Client: The target is methylated-DNA--protein-cysteine methyltransferase from Mycolicibacterium paratuberculosis: MIEYRTVDSPIGLLTLAGRDPVLTNLRMVDQTYEPSRTGWTENPRAFAGAVEQLGAYFAGELTEFDIELDLRGSEFQRRVWRALQTIPYGETRSYGEIAEQIGAPGAARAVGLANGHNPIAIVVPCHRVIGASGKLTGYGGGLDRKQTLLALERRHSPASLTLFD

The starting minibinder is: SEDDENSPKSKEAIKYLDKLIEEYKEDAKKEEDPENKEDMYQIIEMLKKAKGMPRKPKIAFIEKNEDYLLDEEIETLFRLLGL

Modelled complex:
């Protein structure tokens, strides 16, 4: 049985789902590739550890999550999602860099699709993959949340804290 | 209209949409993952739909669907559409 709960955050309402304590989903509002939620049962006490860590993350106090994940997808998708997890807090990678890392040079669009299919946002850091230009141009939606997450991480990264010694 | 539907920038945006559609078609032909291939076909249909819209509805439709495209693709589209 899949349990879910919702949690308020600086980027809007988040939905956590899975078999407590194992997450299968962390969803932002209006995120692409929305899964069927048929059979999900609300439990407002589920995932207490993940909720605590998300609170610390948004406070700028947590740089690495320690949450059990069940990442379900194609072999290619799982390769991409594992590569996302290697991107350090406060850093970014291009779609092409991830494609090279997983042994699929030239597959930037396929990486972008797998990045968009990320079932567990924030914890699997799809927001840390950006275009090679480094610019984020958008009018709300996911790009606005991406900018917010990246700004949070840069403000609290060790590199930023030492910039003004 | 004066909403730049026939402007050089509006025509460049349509030309870029045609370029994206063709690139996604080529990527889909090579794609071995069935889910990625289906996603690419869905994106092709989205881009074709956007191409056929007047400028203001086109911008709104692209904004609504911006998360399906690469950041560079969206940045380019909005620049060409005068944003």

Consultant: All structures and binding outcomes here are predictions from modelled interfaces, not measurements.

Client: What happens when the binder takes Glu66 to Gln, Asp67 to Ala and Glu75 to Ile?

Consultant: Predicted affinity is essentially unchanged, so the starting design remains the running best. In helix 3, the binder gives up a hydrogen bond to target Gly142 and contact with Leu143. In helix 4, Ile75 settles against target Lys135 and Tyr139, perhaps compensating.

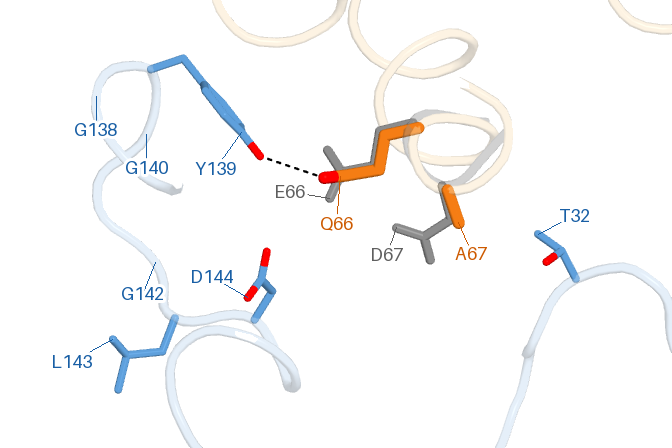
Glu66 to Gln and Asp67 to Ala near target Gly142 and Leu143, with old side chains gray, new ones orange and target residues blue. Throughout, dashed lines are the polar contacts of just the one model drawn; the text follows the consensus of the predictions, so the two can differ.

Client: And Glu23 to Arg, Glu31 to Gln and Met40 to Leu?

Consultant: This candidate is a far poorer predicted binder, with no reliable placement on the target. Glu23, in helix 1, had a salt bridge with target Arg109, which an arginine would plausibly repel. Met40 lay against target Leu113 and Glu31 grazed Ala110, so those mutations may also contribute.

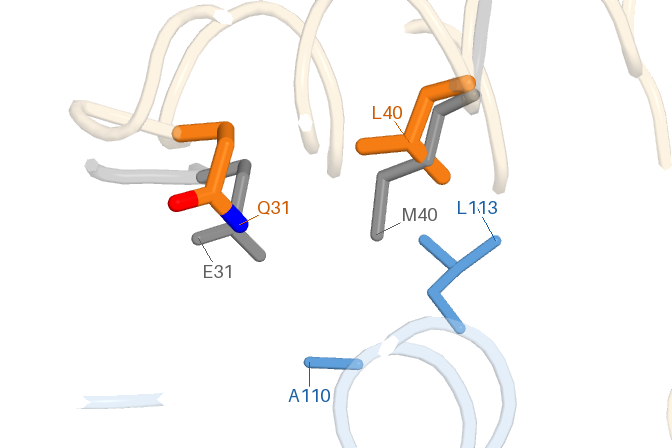
Met40 to Leu and Glu31 to Gln beside target Ala110 and Leu113.

Client: What about Glu35 to Lys, Glu63 to Gln and Phe78 to Asn?

Consultant: The modelled interface deteriorates. Lys35, in helix 2, still touches target His117 but lacks glutamate's hydrogen bonds to it and Gln77. Positions 63 and 78 both let go of target Tyr139, though binder Asp67 picks up contact there.

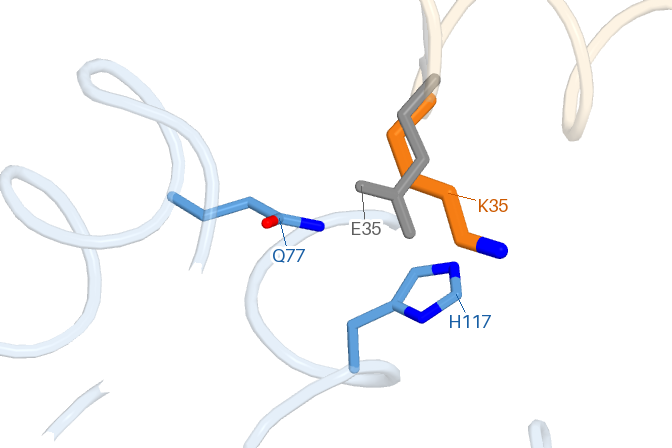
Glu35 to Lys near target Gln77 and His117.

Client: How do Asp3 to Glu, Asp39 to Ser and Glu66 to Arg fare?

Consultant: They underperform badly in silico, leaving the binding geometry uncertain. Asp3 had no consistent contact, and Glu66 touched target Leu143. Asp39, in helix 2, nestled among target Tyr33, Leu113 and His117, hydrogen bonding to the histidine. Serine may be too short for that role.

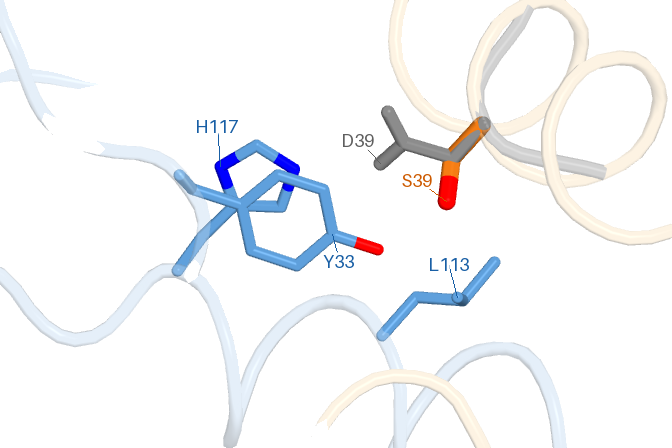
Asp39 to Ser, overlaid on the earlier design's pose, with target Tyr33, Leu113 and His117.

Client: Suppose we make Ile43 to Val, Tyr68 to Met and Glu75 to Ile?

Consultant: Predicted affinity is much higher, and this becomes the running best. Met68 keeps tyrosine's contact with target Thr32 but leaves Tyr33, while Val43 and Ile75 touch the target only lightly. Binder Lys64 gains a backbone hydrogen bond to Thr32 and Asn36 meets target Phe76, although Glu35 loses its earlier hydrogen bonds. Smaller side chains at 43 and 68 may let the binder reseat, but no mutation can be credited alone.

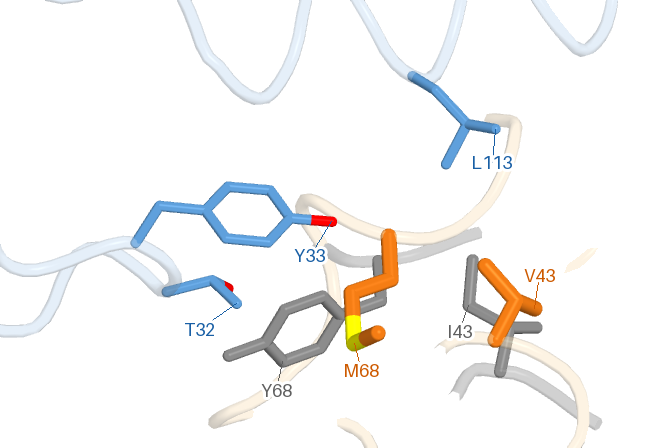
Tyr68 to Met and Ile43 to Val near target Thr32, Tyr33 and Leu113.

Client: From there, what about Glu73 to Arg, Ile75 to Arg and Leu83 to Tyr?

Consultant: These are predicted to destabilize the complex severely, and no dependable arrangement emerges. Glu73 loses the charge that paired it with target Arg109, and Arg75 would put positive charge near target Lys135. Repulsion is a plausible cause, since Leu83 had no lasting contact to lose.

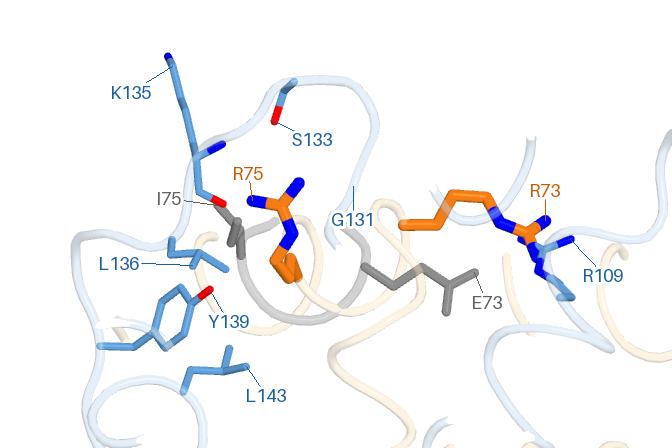
Ile75 to Arg and Glu73 to Arg, overlaid on the earlier design's pose, near target Arg109 and Lys135.

Client: And Glu23 to Lys, Glu66 to Asp and Ile75 to Thr?

Consultant: The modelled interface deteriorates sharply. Lys23 replaces the salt bridge to target Arg109 with a neighboring like charge, again suggesting that positive residues are unwelcome here. The shorter Asp66 keeps a hydrogen bond to the target backbone at Gly142 but loses the one at Leu143. Thr75 stays peripheral.

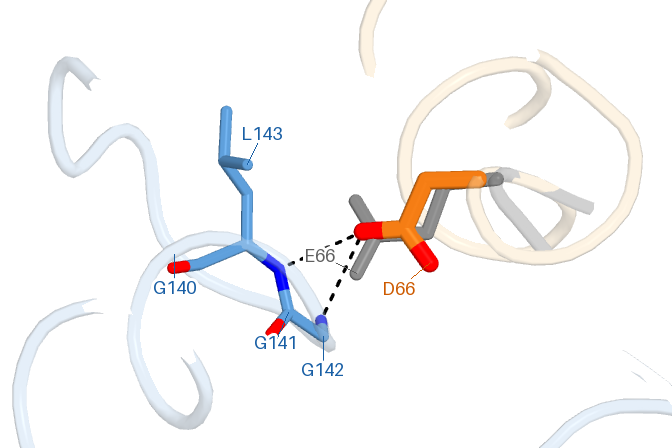
Glu66 to Asp beside target Gly142 and Leu143.

Client: What comes of Tyr24 to Arg, Lys64 to Asn and Met68 to Ala?

Consultant: Predicted affinity is far lower, and the binder's position is unresolved. Tyr24 rested against target Arg109, so another positive charge arrives there. Lys64 and Met68 both engaged target Thr32, and alanine may be too small to preserve methionine's packing.

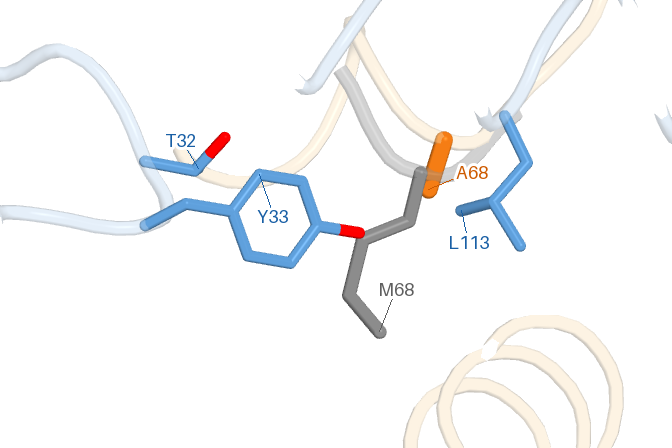
Met68 to Ala near target Thr32, Tyr33 and Leu113.

Client: How about Met40 to Leu, Asp71 to Phe and Glu72 to Ser?

Consultant: This is a much poorer predicted binder. Asp71, in helix 4, made side-chain hydrogen bonds to target Tyr95 and Gly131 and a salt bridge with Lys146. Phenylalanine adds nonpolar contact but cannot supply those bonds, which probably matters. Leu40 also loses target Ala110, and Ser72 drops out of contact.

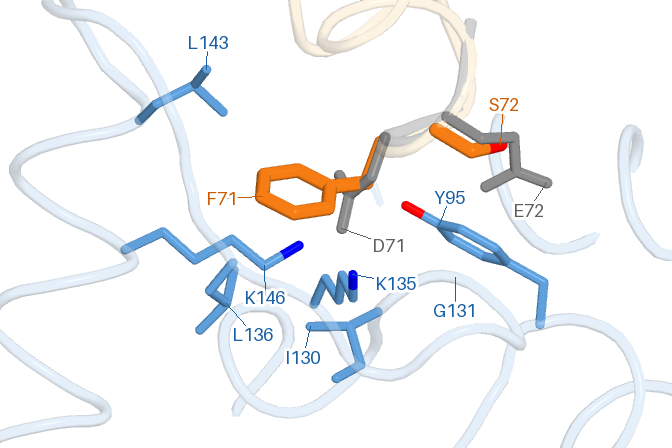
Asp71 to Phe and Glu72 to Ser near target Tyr95, Gly131 and Lys146.

Client: And Asp33 to Phe, Glu35 to Leu and Asp67 to Asn?

Consultant: The candidate underperforms heavily in silico. Asp67 was now hydrogen bonded to target Thr32, whereas Asn67 only skims that loop. Leu35 forfeits a hydrogen bond to target Ser74, while Phe33 finds target Ala107. Alanine at 67 was tolerated in the starting design, so any need for aspartate seems to depend on context.

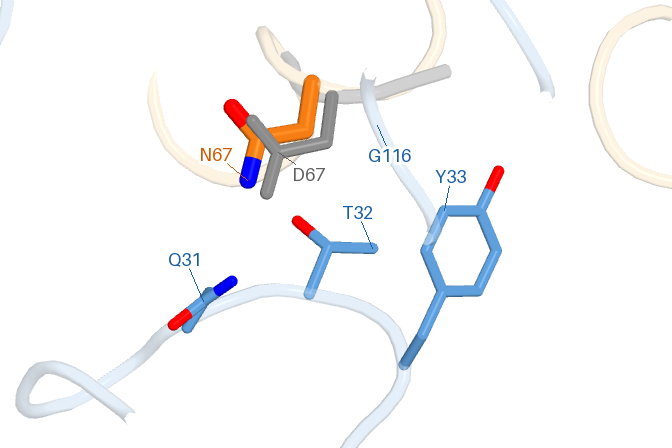
Asp67 to Asn among target Gln31, Thr32, Tyr33 and Gly116.

Client: What do Glu35 to Gln, Met40 to Phe and Arg79 to Glu do?

Consultant: They are predicted to stabilize the complex, giving a new running best. Phe40 keeps methionine's contacts with target Ala110 and Leu113 and extends to Arg109, a surface that could suit a broad ring. Glu79 forms a salt bridge with target Lys135, where arginine had no regular partner. Gln35 touches target Ser74 without the former hydrogen bond. The individual contributions cannot be separated.

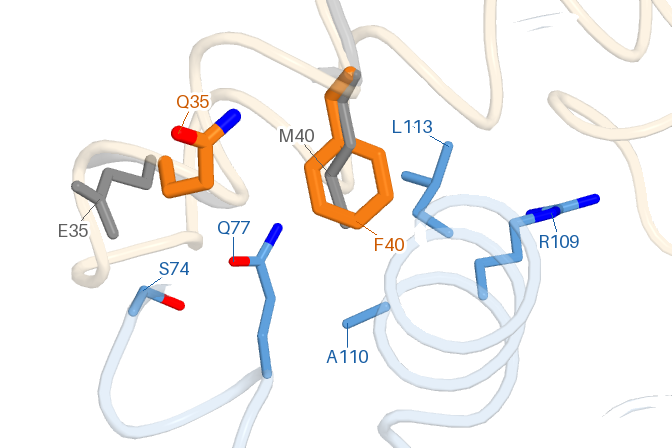
Met40 to Phe and Glu35 to Gln with target Ser74, Arg109, Ala110 and Leu113.

Client: On that design, what about Asp39 to Thr, Lys64 to Tyr and Glu66 to Leu?

Consultant: Predicted affinity is considerably lower. Thr39 loses target His117, Tyr64 loses the backbone hydrogen bond to target Thr32, and Leu66 touches target Gly141 but cannot replace glutamate's bonds to Gly142 and Leu143. Both replacements of Asp39 occur in poorer candidates, hinting that its carboxylate matters.

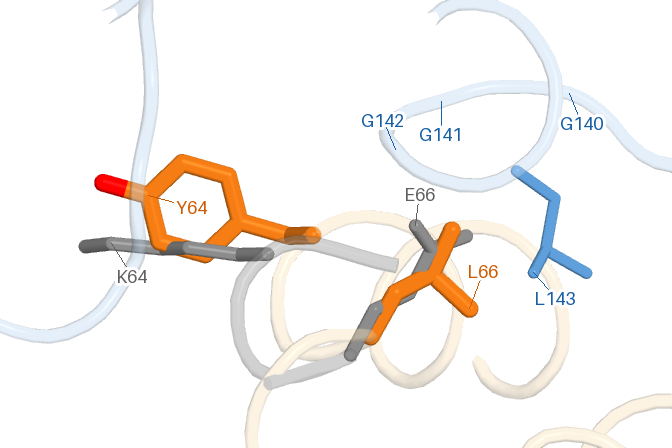
Glu66 to Leu and Lys64 to Tyr near target Gly141, Gly142 and Leu143.

Client: And Glu63 to Arg, Glu72 to Asp and Phe78 to Ala?

Consultant: The candidate performs comparably in silico, so the running best stays. Arg63 shifts its hydrogen bond from the target backbone at Gly141 to Tyr139. Asp72 retains the bonds to target Ser133 and adds Ala132. Ala78 still touches Tyr139, suggesting that a ring is dispensable in this setting.

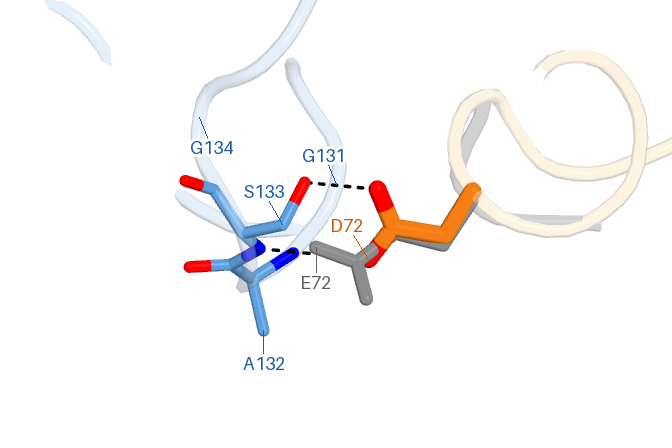
Glu72 to Asp beside target Gly131, Ala132 and Ser133.

Client: How do Glu23 to Asp, Glu66 to Arg and Glu72 to Asp compare?

Consultant: The modelled interface holds about level, and nothing is carried forward. Asp23 preserves the salt bridge with target Arg109, and Asp72 again holds target Ser133. Arg66 trades its bonds to target Gly142 and Leu143 for ones to Asp30 and Thr32, despite nearby Arg145. Arginine at 66 is therefore tolerable in this background.

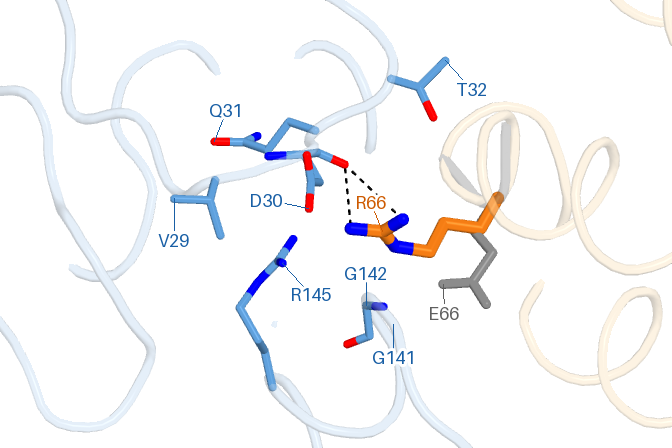
Glu66 to Arg near target Asp30, Thr32, Gly142 and Arg145.

Client: What about Asp71 to Met, Glu72 to Asn and Ile75 to Leu?

Consultant: This is a poorer predicted binder. Met71 and Leu75 touch more of the target, but the side-chain bonds from 71 to target Tyr95 and Lys146 disappear. Asn72 releases target Ser133, and binder Glu79 loses its salt bridge. Once more, extra nonpolar contact apparently fails to repay lost polar interactions.

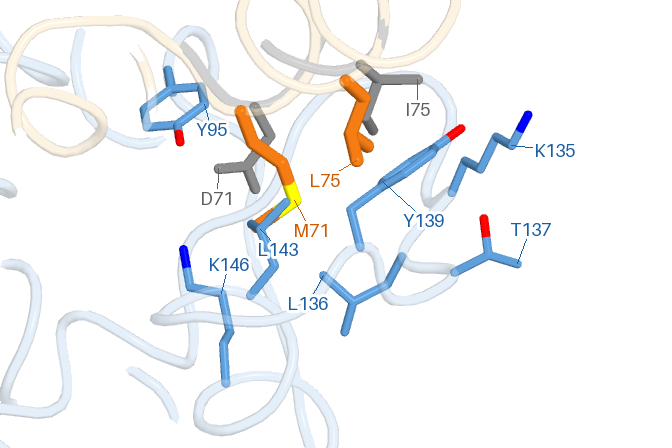
Asp71 to Met and Ile75 to Leu near target Tyr95, Lys135, Tyr139 and Lys146.

Client: Which design is best overall?

Consultant: The one carrying Glu35 to Gln, Met40 to Phe, Ile43 to Val, Tyr68 to Met, Glu75 to Ile and Arg79 to Glu. It has a confidently modelled interface and far higher predicted affinity than the start.

Its sequence is: SEDDENSPKSKEAIKYLDKLIEEYKEDAKKEEDPQNKEDFYQVIEMLKKAKGMPRKPKIAFIEKNEDMLLDEEIITLFELLGL

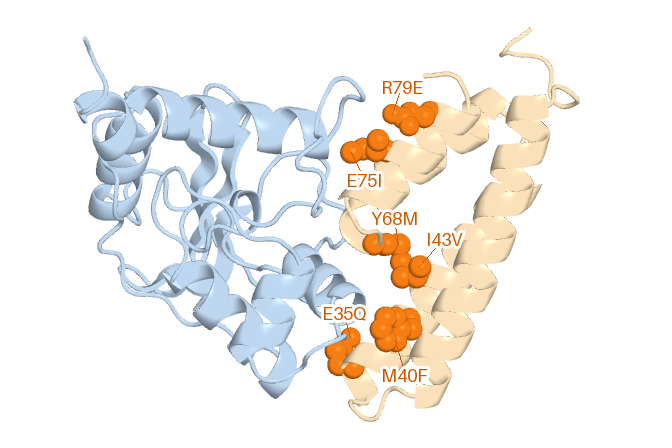
The final complex, with the target pale blue, the binder pale orange and side chains differing from the start as orange spheres.

Client: What does this target want from a binder?

Consultant: Mutations came in groups, so these lessons are inferences. The predictions favor acidic binder residues at 23, 27 and 73 around target Arg109, with Tyr24 alongside. They also favor Asp39 for target His117, Asp71 for Tyr95 and Lys146, either acid at 72 for Ser133, and Glu79 for Lys135.

For packing, they favor binder Phe40 and Val43 over target Leu113, Met68 beside Asp67 at target Thr32, and Ile75 against target Lys135. Binder positions 63, 66 and 78 accept some substitutions, depending on context. The predictions argue against positive charges facing Arg109 or Lys135, serine or threonine at 39, and nonpolar replacements for Asp71.